Client: One residue stands out at this site: a glutamate right beside the target's opening methionine, an acidic handle at the edge of a greasy, aromatic surface. The target is the helix-turn-helix domain-containing protein from Lactococcus lactis, and the binder is an antibody Fv. Residue numbers run straight along each chain.

Target: MEYQPNDFLTTDEIAKYYGISKPTVYNRKNDMRLISRFQPAIKFGGRRIRFKELEEFFAYFGTPECRNELNRIKALNRSKK

Starting heavy-chain and light-chain: VH: QVQLVQSGAEVKKPGSSVKVSCKASGYTFTSYGMHWVRQAPGQGLEWMGWINPLFGRPQYNEKFKGRVTITADKSTSTAYMELSSLRSEDTAVYYCARGHRHLDYWGQGTTVTVSS VL: DIQMTQSPSSLSASVGDRVTITCKASQNIKNGLAWYQQKPGKAPKSLISSASRLQSGVPSRFSGSGSGTDFTLTISSLQPEDFATYFCQQNDDSSFTFGQGTKVEIK

Predicted structure:
């Protein structure tokens, strides 16, 4: 099934579309929440994600830059405690 | 231009294994899934499985019960399908095809002939 | 597994004819259906995704319709290059299933 940029996907739809487990979807949603340009795409208590930003995030997730950004954010959050 | 170029034809004996390669170019390899579909002579299309190269996690048609292994090498933008314990009914053309749900680009096919 | 049944298995038609091929799913697949064209000795080519979405570069004489369990591929005016085998495919489930194919031959 193809999605349009403004479609909002459930966890089940994301898992099926990308061929990944629901726990993997959950972990990627958590990563998306940490990055300010992606966080707003997560709606309805985290139950749905807008397809446009989801695709952009997965493209970014495959880069070393994404790993470095997430590592820096996570380290900063630990130091604030 | 999106291209999927497969390895050459193979002739195999029953009980052996075959490994077919599919080299992708013209797009970001990790952005699309890679599927394997076979077609026996004069028959229809049969889905074998797929892999998401970003996560390295394959999914298989249950029919092949551990005889098929699908892998992807991100560094060479190449997907592989290995079918073991070959039988004569495995004689077919094997295609790789790109997509998540819809298969928009297909390789040229690899003929595998299994004969005693 | 979701079974996909195409009708007819083969047909003969003349250039200019309107051709209709049907595909039935054994359960509701919403719009998770694609159509492919295959010419002898060639890989399949994508025509339609999501039941009705025409793929880039595919002539507008091709159209798809349907949802749920009943789907149709229509060629409004058959051209010489359209003589081929056509396959439907469901992609709503975790596993993928193809119809058995419909061969369109010159009359």
């Amino acid at each position: 099934m193809e999605y349009q940029p403004n479609d909002f996907l459930t966890t089940d739809e994301i898992a099926k579309y990308y061929g990944i487990s629901k726990p993997t979807v959950y972990n990627r949603k958590n990563d998306m929440r940490l990055i300010s340009r992606f966080q707003p795409a997560i709606k309805f208590g985290g139950r749905r994600i807008r397809f446009k930003e989801l695709e952009e995030f997965f493209a970014y997730f495959g880069t070393p830059e994404c790993r470095n950004e997430l590592n820096r954010i996570k380290a900063l959050n630990r130091s604030k405690k | 231009q999106v291209q999927l170029v497969q390895s050459g034809a193979e002739v195999k004996k029953p009980g052996s294994s075959v490994k077919v390669s599919c080299k992708a170019s013209g797009y970001t390899f990790t952005s699309y899934g890679m599927h394997w579909v076979r077609q026996a002579p004069g028959q229809g299309l049969e889905w074998m499985g797929w892999i998401n190269p970003l996560f390295g996690r394959p999914q298989y048609n249950e029919k092949f019960k551990g005889r098929v292994t699908i892998t992807a090498d991100k560094s060479t933008s190449t997907a592989y399908m290995e079918l073991s314990s070959l039988r004569s009914e495995d004689t077919a053309v094997y295609y790789c095809a790109r997509g998540h749900r819809h298969l928009d680009y297909w390789g040229q096919g690899t003929t595998v002939t299994v004969s005693s | 597994d979701i079974q996909m049944t195409q009708s007819p298995s083969s047909l003969s038609a003349s250039v200019g004819d309107r051709v209709t091929i049907t595909c039935k799913a054994s359960q509701n697949i919403k719009n998770g259906l694609a159509w492919y064209q295959q010419k002898p000795g060639k890989a399949p080519k994508s025509l339609i995704s999501s039941a009705s979405r025409l793929q880039s570069g595919v002539p507008s004489r091709f159209s798809g319709s349907g949802s749920g369990t009943d789907f149709t591929l229509t060629i409004s005016s058959l051209q010489p290059e359209d003589f081929a085998t056509y396959f439907c495919q469901q992609n709503d489930d975790s596993s993928f299933t193809f119809g058995q194919g419909t061969k369109v031959e010159i009359k």

How does the starting template hold that glutamate?

Consultant: Mostly through the light-chain. S49 and S50 hydrogen-bond to target E2, and R53 forms a salt bridge with it. The heavy-chain covers the rest: W50 and H100 lie against Y17, Y18 and G19, while L54 and F55 reach the phenylalanines F58 and F61. Both the structures and the rankings here are computed predictions; nobody has measured whether any of these antibodies binds.

Client: Start with heavy-chain R101N in CDR-H3, paired with light-chain S50R in CDR-L2. What happens?

Consultant: This candidate ranks worse than the template, so neither substitution is kept. R101 touches target M1, K16 and Y17 and hydrogen-bonds to the backbone of K16. N101 hydrogen-bonds to E2 and K16 instead, but loses its contact with M1. Light-chain R50 keeps the bond to E2's backbone and adds contact with E2 and Y3, while heavy-chain F55 loses T24 and R28. One plausible reason is that asparagine is too short to replace arginine's reach, though the pair can't be separated here.

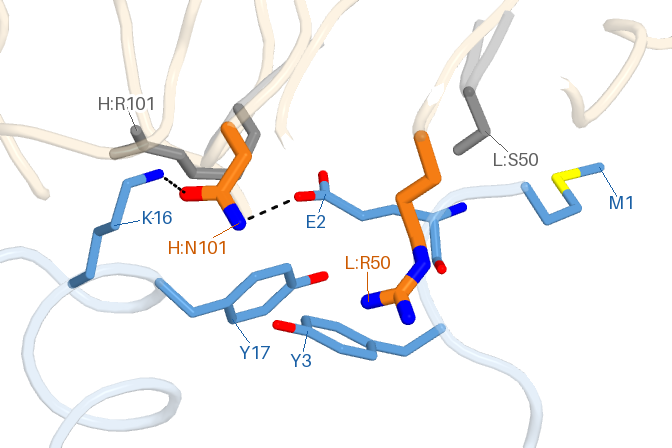
Heavy-chain R101N and light-chain S50R, with old side chains in gray, new ones in orange, and target residues M1, E2, Y3, K16 and Y17 in blue. Dashes in these pictures mark polar contacts in a single prediction; the discussion ignores those that don't recur across predictions.

Client: And light-chain S50R alone, with heavy-chain R101 intact?

Consultant: It still underperforms the template in silico, and S50 stays. R50 retains the hydrogen bond to the backbone of target E2 and gains side-chain contact there. Elsewhere, heavy-chain F55 loses F61, and both heavy-chain R101 and light-chain K30 lose M1. The likely inference is size: a long arginine where a small serine sat may disturb neighbouring contacts, even beside an acidic residue.

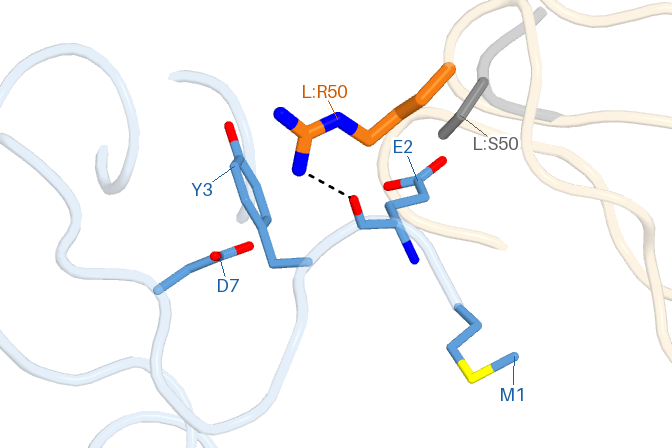
Light-chain S50R with target residues M1, E2, Y3 and D7.

Client: Next, heavy-chain R57I in CDR-H2 together with light-chain D93E in CDR-L3.

Consultant: No real change in rank, so the template stands. R57 only grazes target G19, I20 and S21, and I57 grazes G19 alone. D93 and E93 both sit at the margin of K16. Heavy-chain F55 loses T24 and R28, yet the ranking hardly moves. Since the swapped side chains make so little contact before or after, a small effect is unsurprising.

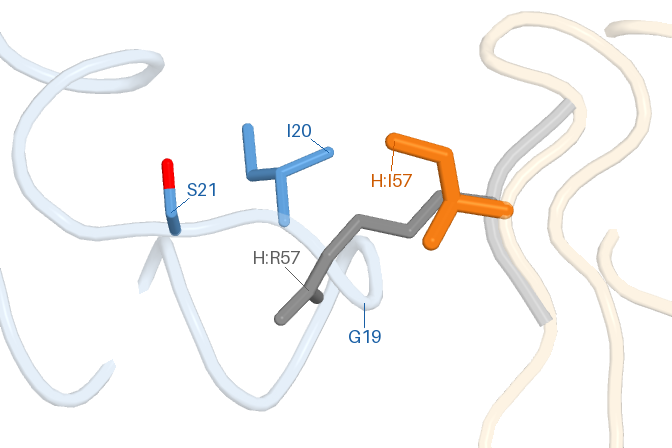
Heavy-chain R57I with target residues G19, I20 and S21.

Client: What about heavy-chain R101I by itself?

Consultant: A predicted loss, and R101 remains in the template. I101 touches target E2 and Y17 but gives up M1, K16 and the hydrogen bond to K16's backbone. Three light-chain contacts go too: K30 with M1, S49 with E2, and N91 with the backbone of M1. Isoleucine's side chain cannot hydrogen-bond, which probably contributes to the loss.

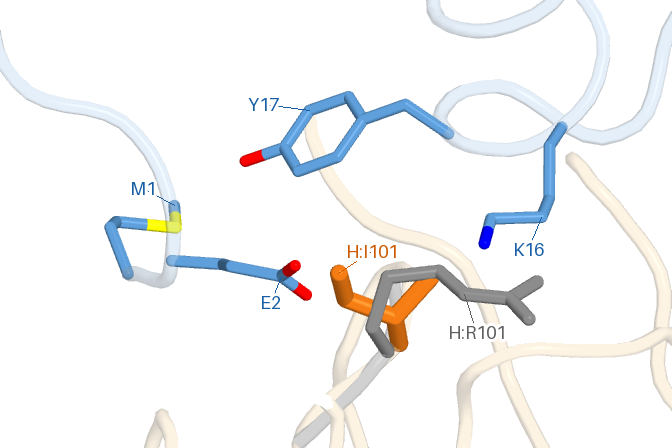
Heavy-chain R101I with target residues M1, E2, K16 and Y17.

Client: Now light-chain G32I in CDR-L1 with light-chain D93T in CDR-L3.

Consultant: This one ranks lower, and both substitutions are dropped. G32 lies at the fringe of target M1 and D93 at the fringe of K16; I32 and T93 make no lasting contact. The larger shift is in heavy-chain R101, which leaves M1 and K16 for a salt bridge with E2 and a hydrogen bond to Y3. The contacts don't say which substitution drives that shift.

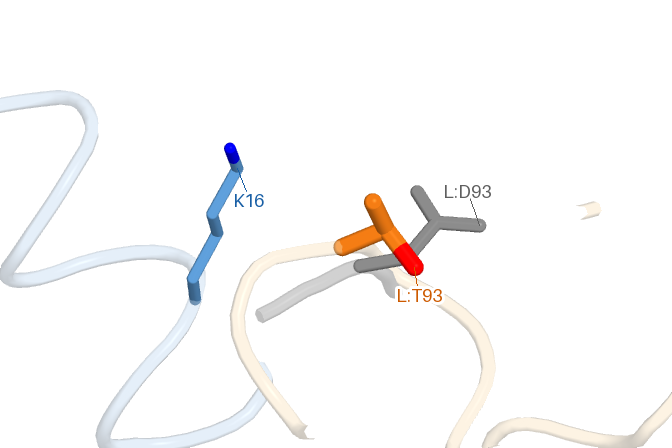
Light-chain D93T with target residue K16.

Client: Try heavy-chain S31T in CDR-H1 with light-chain N91D in CDR-L3.

Consultant: The candidate outperforms the template in silico, so T31 and D91 are both carried forward. S31 has no steady target contact, whereas T31 touches target A59. D91 keeps N91's hydrogen bond to the backbone of M1. Nearby, light-chain D92 gains a salt bridge with K16, although light-chain K30 now sits close to that same positive charge and heavy-chain R101 loses M1. Threonine's extra methyl group may account for the A59 contact, but the gain belongs to the pair.

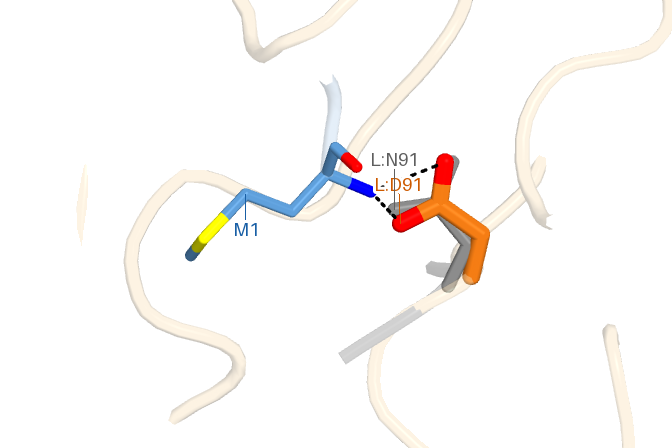
Light-chain N91D with target residue M1.

Client: On that new template, what does light-chain S49H do, at a framework position beside the CDRs?

Consultant: It ranks about level, and S49 is retained. S49 is only loosely placed against target E2, while the larger H49 makes fuller contact. Heavy-chain R101 gains M1 and E2, and light-chain D91 gains a backbone-to-backbone hydrogen bond with M1. Against that, light-chain S50 loses its bond to E2's backbone and D92 its salt bridge with K16. These gains and losses may simply offset each other.

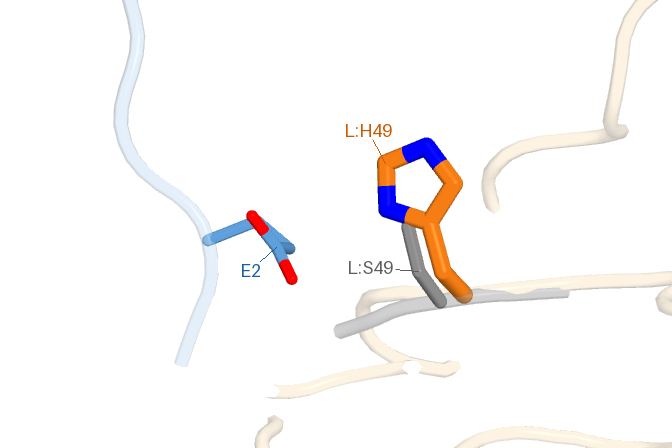
Light-chain S49H with target residue E2.

Client: Heavy-chain N52I, in the middle of CDR-H2?

Consultant: Far worse than the template, so N52 stays. Its side chain hydrogen-bonds to the backbone of target Y18; I52 merely rests against Y18. Heavy-chain F55 moves onto Y18 and loses T24, R28 and F61, though T31 picks up F58. The straightforward inference is that a greasy side chain cannot replace asparagine's hydrogen bond.

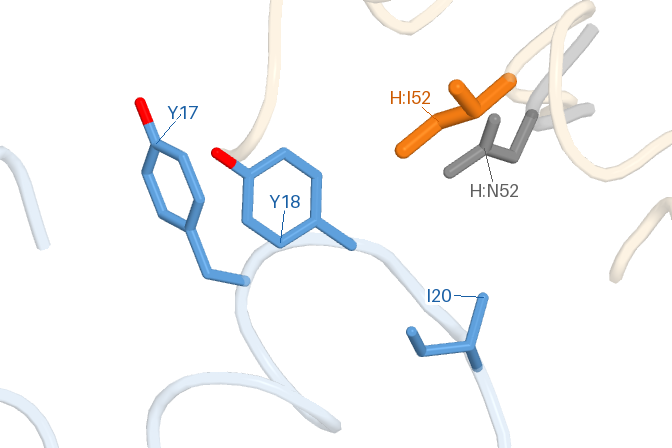
Heavy-chain N52I with target residues Y17, Y18 and I20.

Client: Then heavy-chain R101F with light-chain S50Y, putting an aromatic ring at each position.

Consultant: A large predicted loss, with neither substitution kept. In the template, R101 touches target K16 and Y17 and hydrogen-bonds to K16's backbone, while S50 bonds to the backbone of E2. For this candidate the prediction doesn't settle on a trustworthy arrangement, so there are no new contacts to interpret. Replacing a charged residue and a small polar one with bulky rings may suit this edge poorly, but the two effects remain tangled.

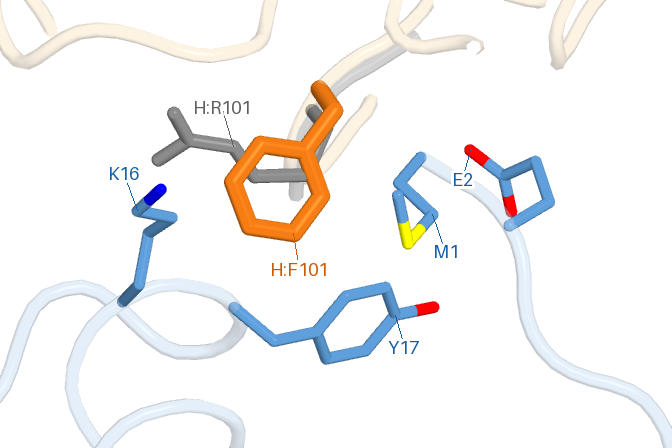
Heavy-chain R101F laid onto the earlier design's pose, with target residues M1, E2, K16 and Y17.

Client: Light-chain G32L in CDR-L1 and light-chain S50F in CDR-L2?

Consultant: This candidate ranks far below the template, which remains unchanged. L32 gains real contact with target M1, and F50 touches M1, E2 and Y3 but loses serine's hydrogen bond to E2's backbone. Light-chain R53 and heavy-chain H100 each gain a backbone-directed bond, to E2 and Y17. Yet heavy-chain F55 loses T24, R28 and F61. Added bulk on the light-chain side may come at the expense of the heavy-chain's hold, though the pair leaves the blame shared.

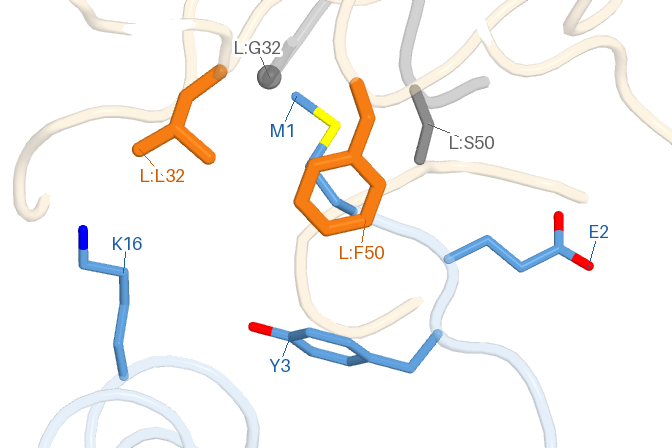
Light-chain S50F and G32L with target residues M1, E2, Y3 and K16.

Client: Back to heavy-chain N52, this time as N52R. How does it fare?

Consultant: Again far worse, and N52 is kept. R52 can still hydrogen-bond, but to the backbone of target G19 rather than Y18. Heavy-chain F55 loses R28 and F61, and heavy-chain Q59 loses its bond to G19's backbone. Arginine's much greater length is a reasonable suspect: polarity alone doesn't preserve the original contact.

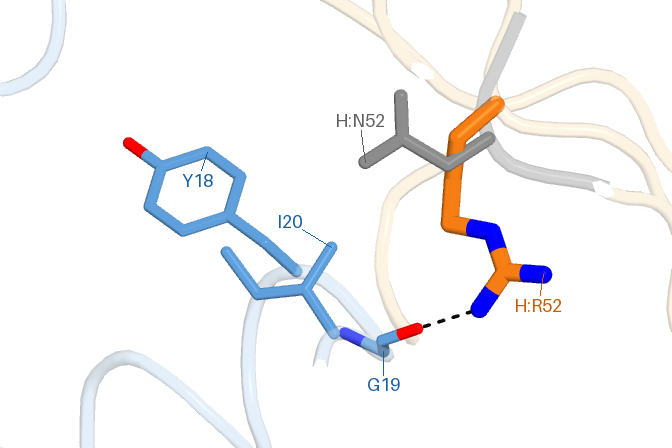
Heavy-chain N52R with target residues Y18, G19 and I20.

Client: And heavy-chain R57L in CDR-H2?

Consultant: Little separates it from the template in rank, so R57 stays for now. In this template R57 hydrogen-bonds to the backbone of target G19 and touches I20. L57 only skims G19. Losing that bond has no clear predicted cost, which suggests that arginine's contacts here contribute little.

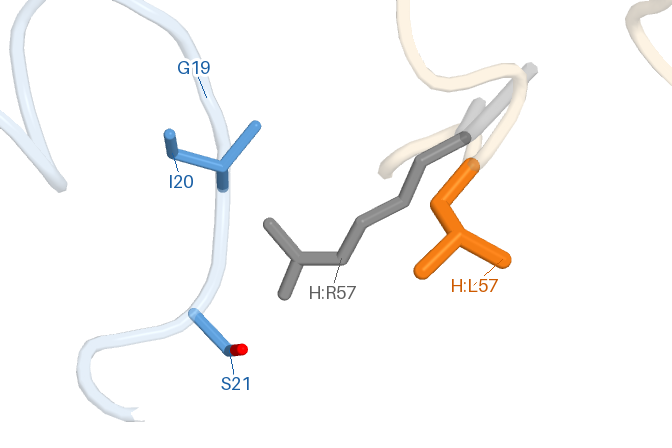
Heavy-chain R57L with target residues G19, I20 and S21.

Client: Light-chain D91Y in CDR-L3?

Consultant: A predicted loss; D91 remains. Y91 lies against target M1 but gives up the hydrogen bond to its backbone. Light-chain D92 also loses its salt bridge with K16, while light-chain K30 is no longer crowded against that lysine. Swapping a small acid for a large ring probably trades away useful polar contact.

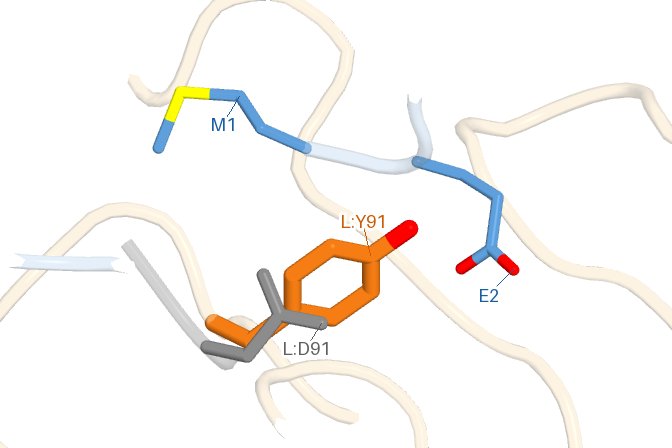
Light-chain D91Y with target residues M1 and E2.

Client: Heavy-chain R57E, which reverses the charge at that position?

Consultant: It ranks better than the template, and E57 is carried forward. R57's bond to the backbone of target G19 disappears, but E57 keeps I20 and hydrogen-bonds to both the backbone of S21 and T24. Heavy-chain N52 also gains contact with I20. The likely advantage is a polar side chain that finds two partners here, something neither isoleucine nor leucine can offer.

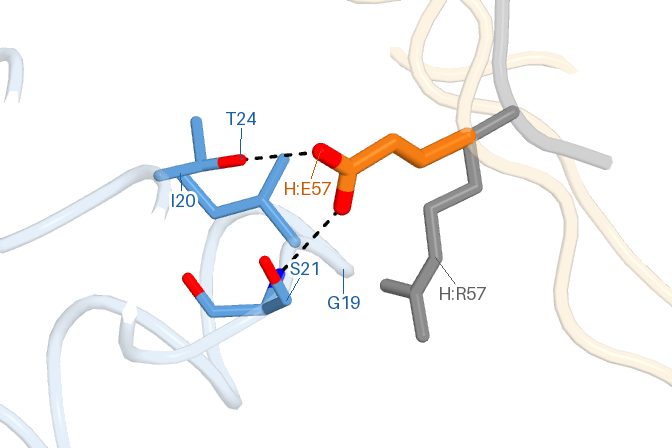
Heavy-chain R57E with target residues G19, I20, S21 and T24.

Client: Its neighbour, heavy-chain P58T?

Consultant: A further predicted gain, so T58 joins the template. Neither P58 nor T58 has a steady target contact, and heavy-chain Q59 even loses its touch on target G19. The contacts don't explain this improvement.

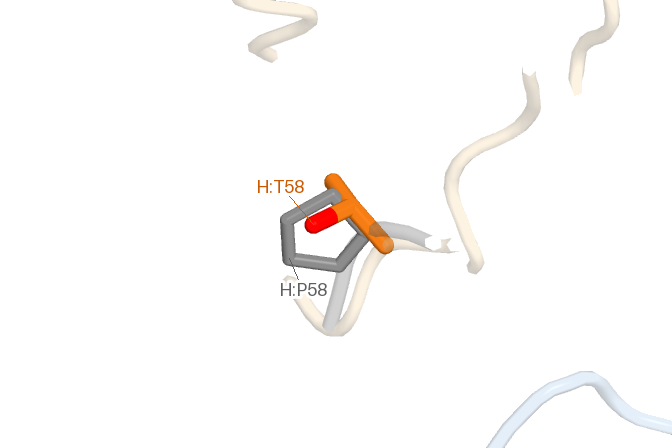
Heavy-chain P58T, with no target residue close enough to be drawn.

Client: Heavy-chain L54G in CDR-H2 with light-chain D93G in CDR-L3?

Consultant: The pair ranks lower, and neither is adopted. L54 sits against target F58 and F61; G54 has no steady contact. D93 and G93 both stay at the margin of K16. Losing a greasy side chain from an aromatic patch is the more visible change, although the pairing leaves some doubt.

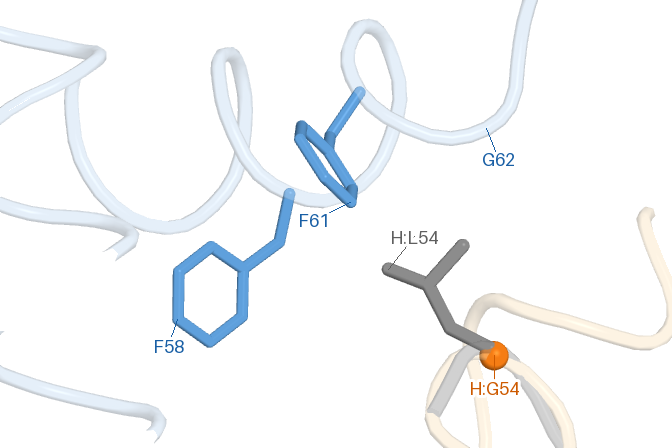
Heavy-chain L54G with target residues F58, F61 and G62.

Client: Heavy-chain H102K in CDR-H3 with light-chain D92E in CDR-L3?

Consultant: About the same rank, so the template keeps H102 and D92. K102 makes fuller contact with target E2 than H102 does. E92 preserves both the backbone hydrogen bond to K16 and the salt bridge with it, and light-chain K30 no longer crowds that lysine. Aspartate and glutamate carry the same charge, which fits the even result.

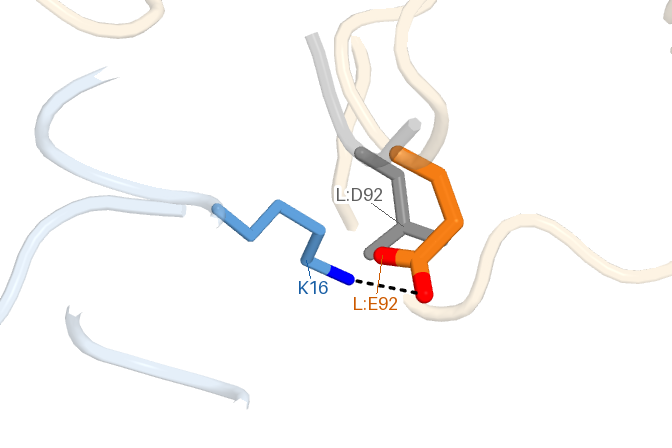
Light-chain D92E with target residue K16.

Client: Which design is the overall best, then?

Consultant: The template carrying heavy-chain S31T, R57E and P58T plus light-chain N91D. It ranks far better than the starting design, with a confidently predicted interface.

Final heavy-chain and light-chain: VH: QVQLVQSGAEVKKPGSSVKVSCKASGYTFTTYGMHWVRQAPGQGLEWMGWINPLFGETQYNEKFKGRVTITADKSTSTAYMELSSLRSEDTAVYYCARGHRHLDYWGQGTTVTVSS VL: DIQMTQSPSSLSASVGDRVTITCKASQNIKNGLAWYQQKPGKAPKSLISSASRLQSGVPSRFSGSGSGTDFTLTISSLQPEDFATYFCQQDDDSSFTFGQGTKVEIK

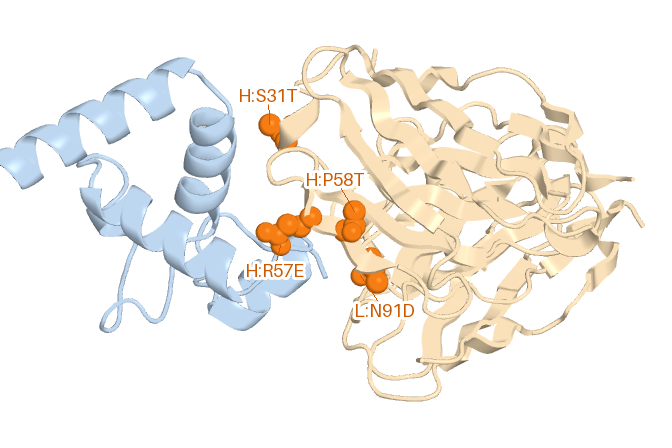
The whole final complex, with the target in pale blue, the binder in pale orange, and side chains that differ from the start as orange spheres.

Client: What does this target want from a binder?

Consultant: The predictions favor a heavy-chain that fits the aromatic surface closely. Position 52 wants a compact polar residue: N52 bonds to Y18's backbone, and both a greasy and a long charged replacement rank far worse. F55 spans I20, T24, R28, F58 and F61, and L54 adds to the greasy contact with F58 and F61; glycine at 54 ranks worse, though only in a pair. Position 57 favors glutamate, which reaches S21 and T24, while greasy residues there bring no gain.

Position 101 favors arginine, which holds K16 and Y17. Isoleucine alone ranks worse, and asparagine and phenylalanine also do so in pairs. On the light-chain, position 50 favors small serine near E2: arginine alone is a loss, and the pairs with large aromatics there fare far worse. R53 supplies the positive charge for E2. An acid at 92 suits K16, with aspartate and glutamate about equal in a paired test. D91 outranks tyrosine, but its advantage over asparagine is tested only alongside S31T.

So avoid bulk at light-chain 50, avoid losing the polar contact at heavy-chain 52, and don't assume that more contact means a better rank. The P58T gain remains unexplained, a reminder that contacts tell only part of the story.